Binder design against the DUF3304 domain-containing protein of Nissabacter sp. SGAir0207

The target is a DUF3304 domain-containing protein from Nissabacter sp. SGAir0207.

Target sequence: MSGIAVTTGLCLMACTLVQRAAALAGYAAVIRGGDGLEDGGLFLPHGRYGHYWCEVSSGGEHYVVDITADQFGCAPVIVRPAYAPDWPRYVPGDQVLVDSHVAELLEDYAKSAAQ

Starting minibinder sequence: RRRRDRRSPIERIAVIVYFVFYDAYRAAARASGEEPLPPFGGGRFSIARARLTPALRAFLAALLLDDEYFRRAFEREARRAQ

Nothing here has been measured; the structures and the effects on binding are all computed predictions.

Candidate 1 sets p.Ala61Tyr + p.Leu64Lys against the reference (the best design so far, here the starting one), and the predicted advantage in binding goes to the reference. Binder Ala61 touches target Met13 and Tyr109, whereas tyrosine keeps only Tyr109. Lysine at binder position 64 retains the leucine's contact with target Leu17 and adds Thr16 and a backbone hydrogen bond to Arg20, but brings a positive charge close to that arginine. Repulsion is a plausible cost, though the two changes cannot be separated.

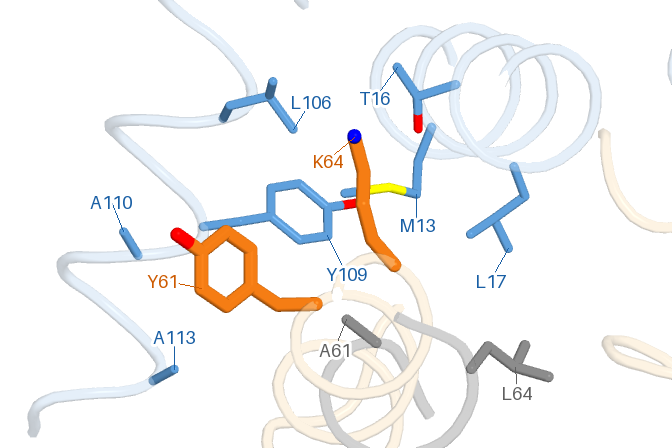
The p.Ala61Tyr + p.Leu64Lys sites near target Met13, Thr16, Leu17 and Tyr109, with the old binder overlaid on the new pose, old side chains gray, new ones orange and target residues blue. These views use one predicted model apiece and draw its polar contacts as dashes; the discussion ignores those that don't recur across predictions.

Candidate 2 is p.Ile47Pro + p.Leu64Gly; relative to the reference, predicted binding deteriorates. Binder loop residue Ile47 rests against target Leu10, Ile67 and Thr68, which proline only grazes. In the binder's second helix, Gly64 all but loses target Leu17. Both changes remove nonpolar packing and alter backbone flexibility, so either could be responsible.

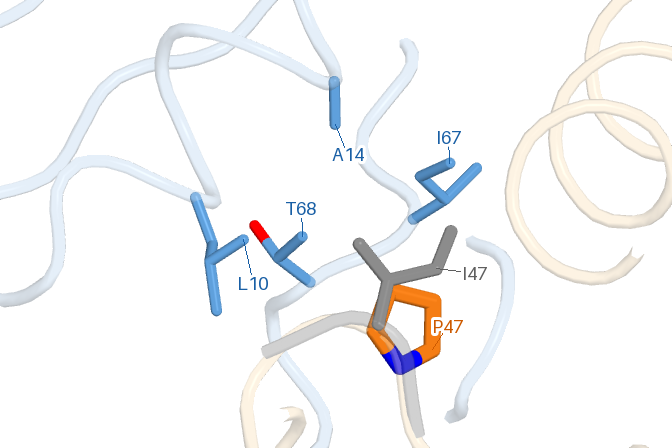
The p.Ile47Pro site with target Leu10, Ala14, Ile67 and Thr68.

Bearing p.Leu65Glu, candidate 3 is predicted to bind the target more strongly, and it becomes the reference. Binder Leu65 lies against target Met13, Leu106 and Tyr109, with a backbone hydrogen bond to Arg20, while glutamate makes no lasting contact. Elsewhere, binder Arg44 gains a salt bridge to target Asp70, and binder Ile13 and Leu52 reach target Ala22 and Met13, respectively. However, binder Phe21 loses packing and Arg49 loses a hydrogen bond, so the contacts do not clearly explain the gain.

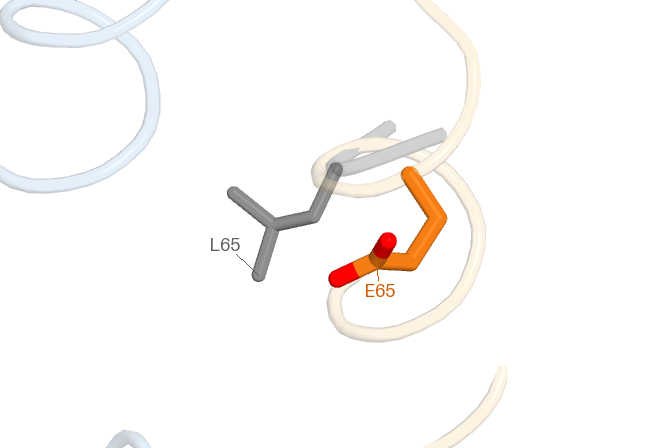
The p.Leu65Glu site, with the old binder overlaid on the new pose and no target residue near enough to draw.

Candidate 4, the p.Tyr18Met variant, shows essentially unchanged predicted binding and is not kept. In the binder's first helix, methionine preserves the tyrosine's contact with target Val77 and adds Ile67. Losses elsewhere, including the salt bridge from binder Arg44 to target Asp70, may offset the extra packing.

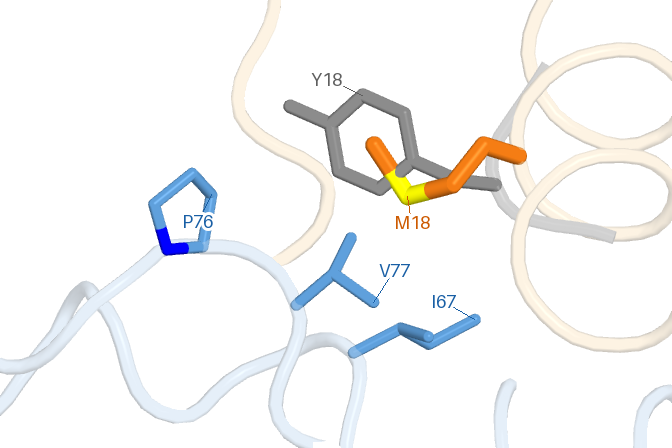
The p.Tyr18Met site with target Ile67, Pro76 and Val77.

When p.Glu65Leu + p.Arg71Glu is introduced into the reference as candidate 5, predicted binding improves, and both changes are carried forward. The restored binder Leu65 now touches target Ala110. In the third helix, binder Glu71 settles against target Leu24, which the arginine only brushes in the outgoing reference. Binder Arg57 gains contacts with target Asp108 and Tyr109, and binder Phe40 with target Pro76.

Compared with the starting design, the second helix appears to have shifted by about one residue: binder Leu64 holds the original partners of Leu65, and Leu60 those of Ala61. Since position 65 is back to leucine, p.Arg71Glu is the only sequence difference from the start. An acidic side chain may suit the neighborhood of target Arg20 better than a basic one, although no salt bridge between the two appears.

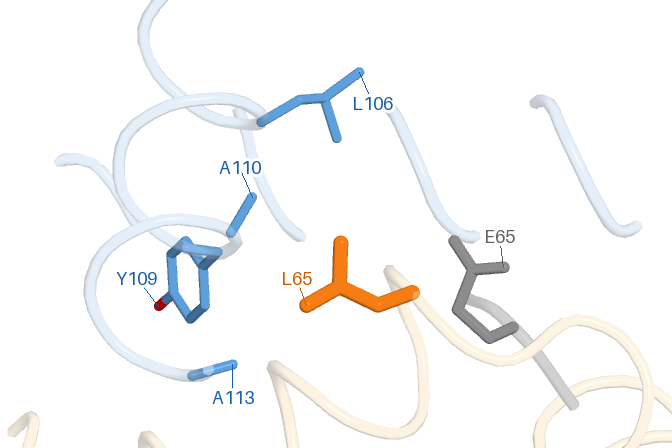
The p.Glu65Leu site with target Leu106, Tyr109, Ala110 and Ala113.

Candidate 6, with p.Asp66Trp, is expected to bind far less avidly than the reference and is dropped. Either side chain at this binder loop position only skims target Arg20. Farther away, binder Phe21 gains packing, but binder Ile10 loses target Tyr27, binder Val17 loses target Ile67, and binder Arg57 loses its hydrogen bond to the backbone of target Asp108. The local contacts do not explain so large a decline. Aspartate often stabilizes the start of a helix, so it may help position the binder's third helix in a way tryptophan cannot.

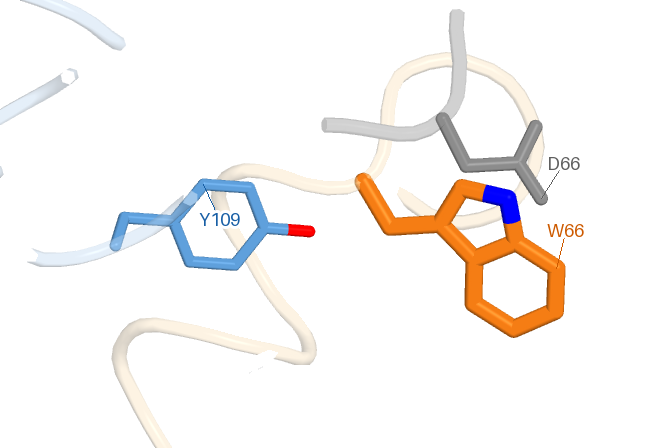
The p.Asp66Trp site with target Tyr109.

Candidate 7, p.Ala14Pro, against the reference is a tie in predicted binding, so the reference stays. Binder Ala14 hardly reaches target Val65, Val77 and Val79, and proline fits against them all, while binder Ile10 loses target Val79. Proline's cost to a helical backbone may cancel the benefit of filling this nonpolar space.

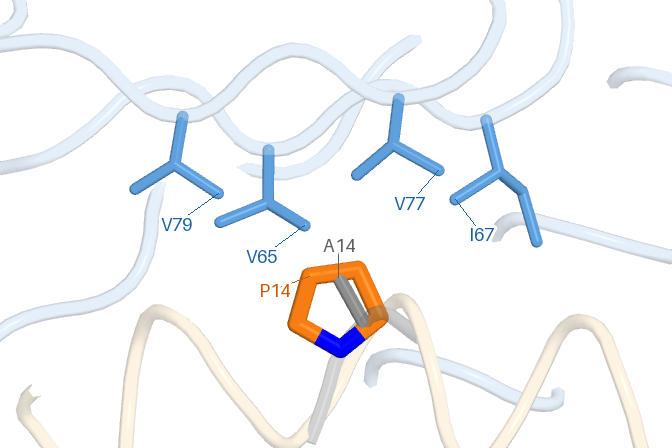
The p.Ala14Pro site with target Val65, Ile67, Val77 and Val79.

Candidate 8 is p.Phe21Leu + p.Ala50Ser; computed binding remains about the same, and neither change is kept. Binder position 21 trades target Leu10 for Met13, Ala14 and Leu17, apparently one hydrophobic contact surface for another. Binder position 50 stays at the fringe of target Leu10 with either side chain.

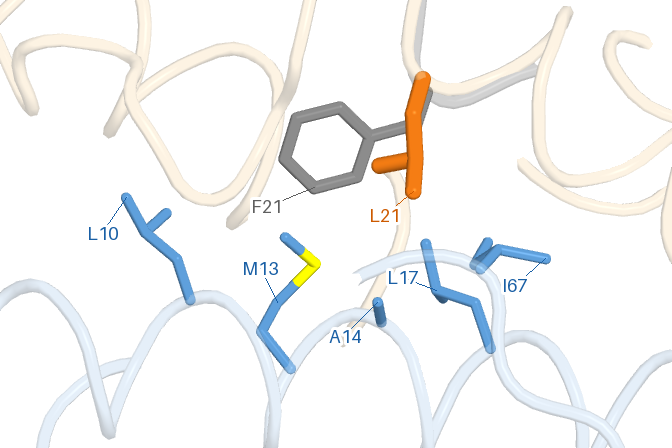
The p.Phe21Leu site with target Leu10, Met13, Ala14 and Leu17.

Bearing p.Phe40Leu, candidate 9 is modelled to bind with much the same strength and is set aside. Binder Phe40 covers target Pro76 and Val77, while leucine reaches only Pro76. This contact between loops does not seem to need an aromatic ring.

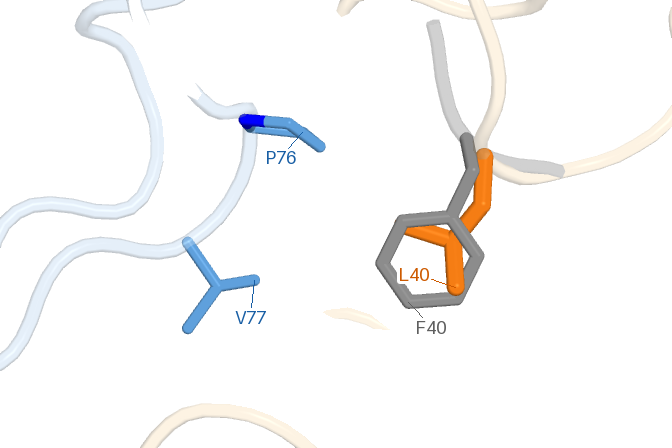
The p.Phe40Leu site with target Pro76 and Val77.

Candidate 10, the p.Leu64Ile variant, shows no real shift in predicted binding, and the reference stands. Isoleucine gives up target Leu106 but keeps Met13, Tyr109 and the backbone hydrogen bond to Arg20. A hydrophobic side chain of similar size appears sufficient.

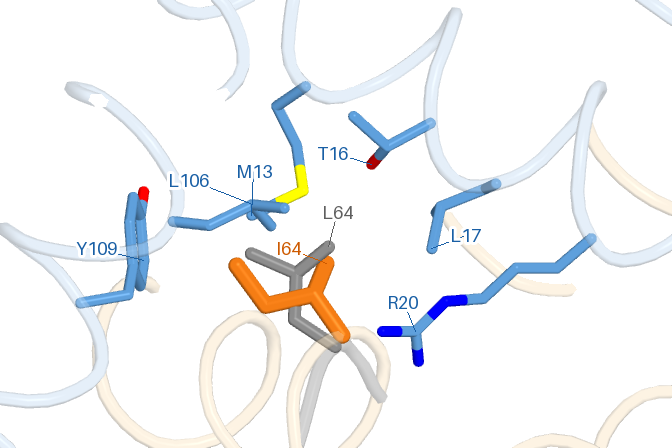
The p.Leu64Ile site with target Met13, Arg20, Leu106 and Tyr109.

When p.Ile13Leu + p.Phe21Gly is introduced as candidate 11, predicted binding holds steady, and the pair is not adopted. Binder Leu13 keeps target Ala21 and Tyr27 but loses Ala25. Binder Gly21 loses target Leu10 and finds no other stable partner. Removing the whole ring without an evident penalty suggests that it contributes little.

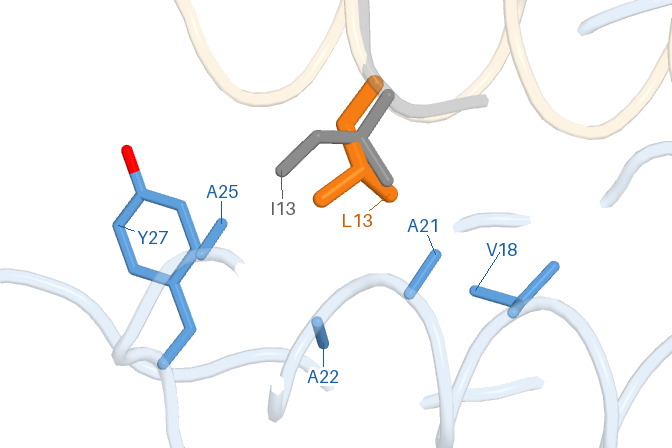
The p.Ile13Leu site with target Ala21, Ala25 and Tyr27.

Candidate 12, with p.Ile10Met + p.Leu63Gly, is expected to bind less avidly than the reference and is discarded. Binder Met10 meets the same target residues as isoleucine: Tyr27, Val56, Tyr63 and Val79. Binder Gly63 keeps the backbone hydrogen bond to target Arg20 but loses the leucine's packing against target Leu17. That loss, with glycine's tendency to loosen helices, makes position 63 the likelier cause, though neither change is tested alone.

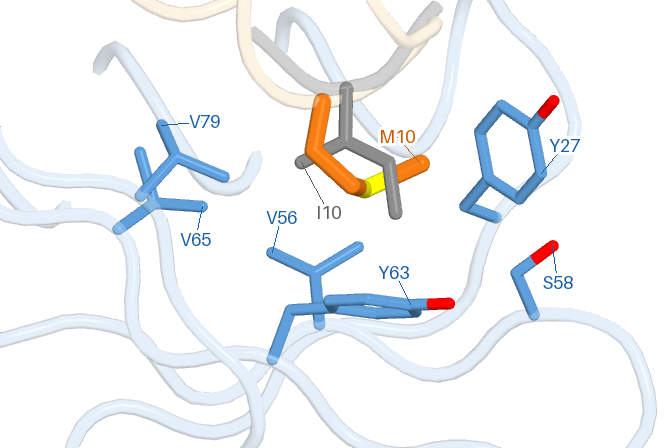
The p.Ile10Met site with target Tyr27, Val56, Tyr63 and Val79.

Candidate 13, p.Arg49Asp + p.Arg57Leu, ties with the reference in predicted binding and does not replace it. Binder position 49 loses its packing and hydrogen bond with target Gln71. Binder Leu57 lies against target Tyr109 and Ser112, but lacks the arginine's salt bridge to target Asp108 and its hydrogen bonds. Such polar contacts may bring little net benefit because water competes for the same groups.

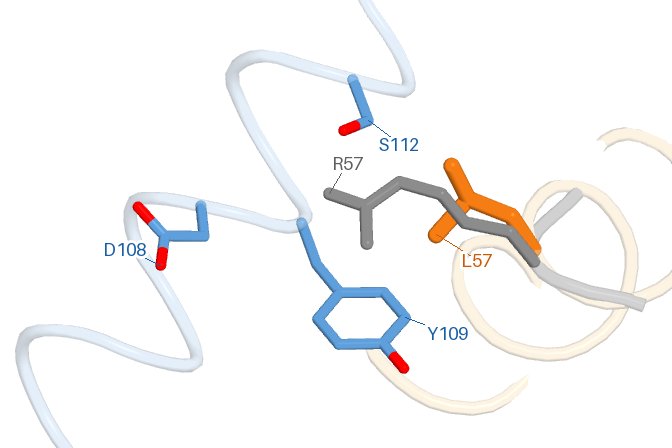
The p.Arg57Leu site with target Asp108, Tyr109 and Ser112.

Candidate 14 is p.Phe21Trp + p.Phe74Leu; modelled binding stays level, and the reference is retained. Binder Trp21 keeps target Leu10 and extends to Met13 and Ala14, while binder Leu74 keeps target Ala21 but loses Leu24. The gain and loss could cancel, or both could be minor.

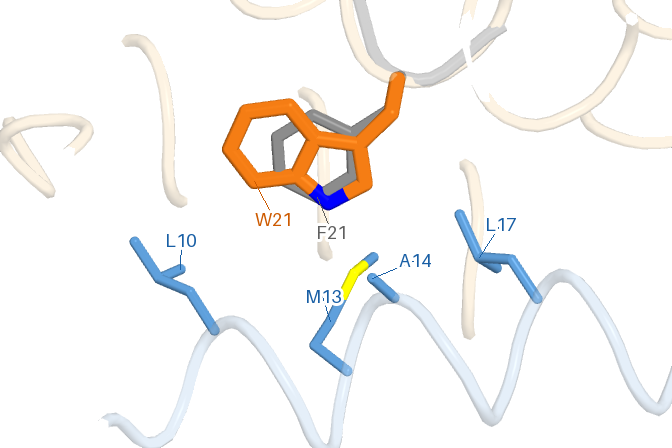
The p.Phe21Trp site with target Leu10, Met13, Ala14 and Leu17.

Bearing p.Ile10Phe, candidate 15 is predicted to bind about as strongly as the reference and is not carried forward. The ring keeps target Tyr27, Val56 and Tyr63, and exchanges Val79 for Ser57 and Ser58. This largely hydrophobic patch seems to accept a bigger side chain without rewarding it.

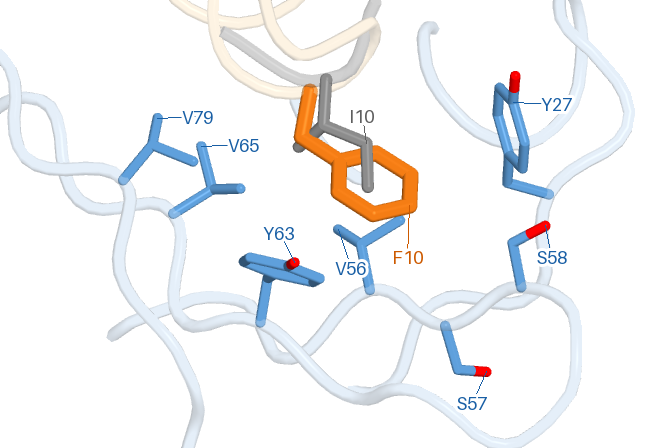
The p.Ile10Phe site with target Tyr27, Val56, Ser57, Ser58, Tyr63 and Val79.

Candidate 16, the p.Asp67Tyr variant, shows about the same computed binding, so aspartate stays. The salt bridge from binder Asp67 to target Arg20 gives way to tyrosine packing against that residue. Aromatic rings can pair favorably with arginine, which may compensate for the lost charge pair.

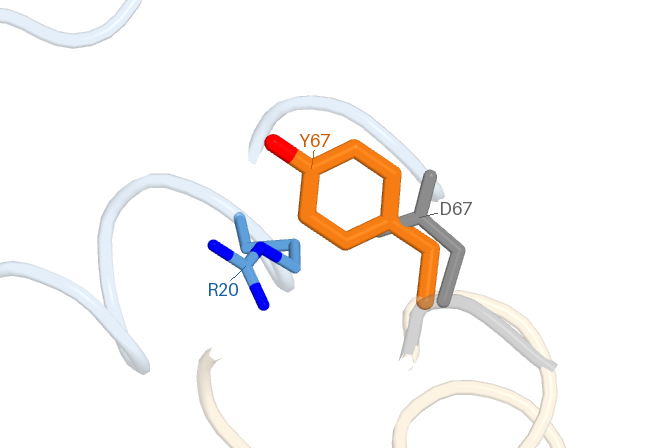
The p.Asp67Tyr site with target Arg20.

When p.Phe74Leu is introduced alone as candidate 17, predicted binding holds steady and the reference remains. Leucine again keeps target Ala21 and loses Leu24. This suggests that candidate 14 combines two nearly neutral changes, with no sizable benefit from tryptophan being masked.

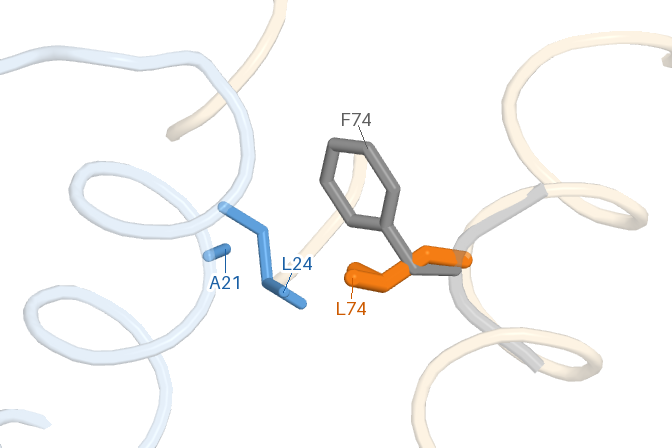
The p.Phe74Leu site with target Ala21 and Leu24.

Candidate 18, with p.Leu52Ile, is expected to bind as avidly as the reference and is not kept. Binder Leu52 makes only glancing contact with target Leu10 and Tyr109. Isoleucine sits more closely against target Leu10, apparently too small a gain to matter.

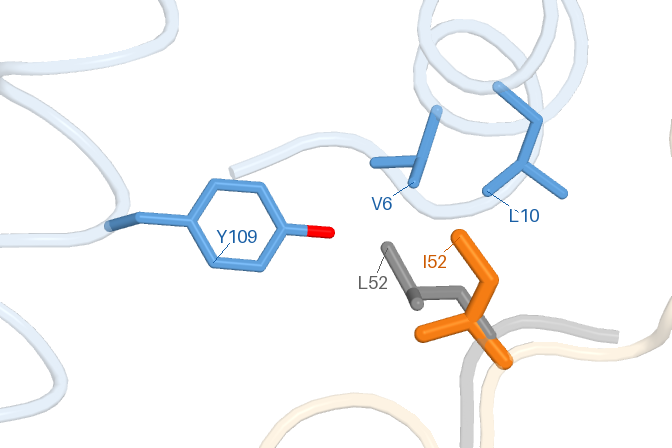
The p.Leu52Ile site with target Val6, Leu10 and Tyr109.

The best design overall is candidate 5, whose only net change is p.Arg71Glu. Its predicted binding is far better than that of the starting design, and its interface is modelled with confidence.

Final sequence: RRRRDRRSPIERIAVIVYFVFYDAYRAAARASGEEPLPPFGGGRFSIARARLTPALRAFLAALLLDDEYFERAFEREARRAQ

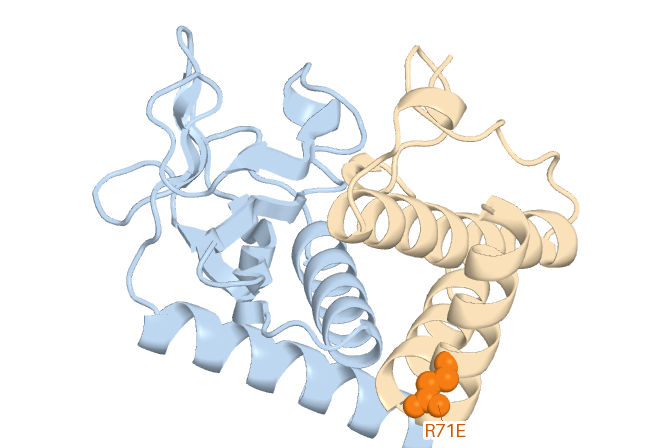
The whole final complex, with the target pale blue, the binder pale orange and the p.Arg71Glu side chain as orange spheres.

The predictions favor a broad hydrophobic face on the binder. In its first helix, Ile10 meets the target patch of Tyr27, Val56, Tyr63 and Val79, where phenylalanine also serves, with binder Ile13 and Val17 packing alongside. In the second, binder Leu60, Leu63 and Leu64 together cover target Met13, Leu17, Leu106 and Tyr109, and isoleucine is acceptable at 64. In the third, binder Phe70 and Phe74 cover target Ala21 and Leu24, and leucine is enough at 74. Glutamate is favored over arginine at binder position 71, and either aspartate or tyrosine at 67 can partner target Arg20.

The predictions argue most clearly against replacing binder Asp66 with tryptophan. From paired changes only, they also caution against glycine at binder position 63 or 64, lysine at 64, tyrosine at 61 and proline at 47, and they leave methionine at 10 in doubt. Binder positions 14, 18, 21, 40, 49, 52 and 57 tolerate the changes tried, and adding local contacts there brings no predicted gain.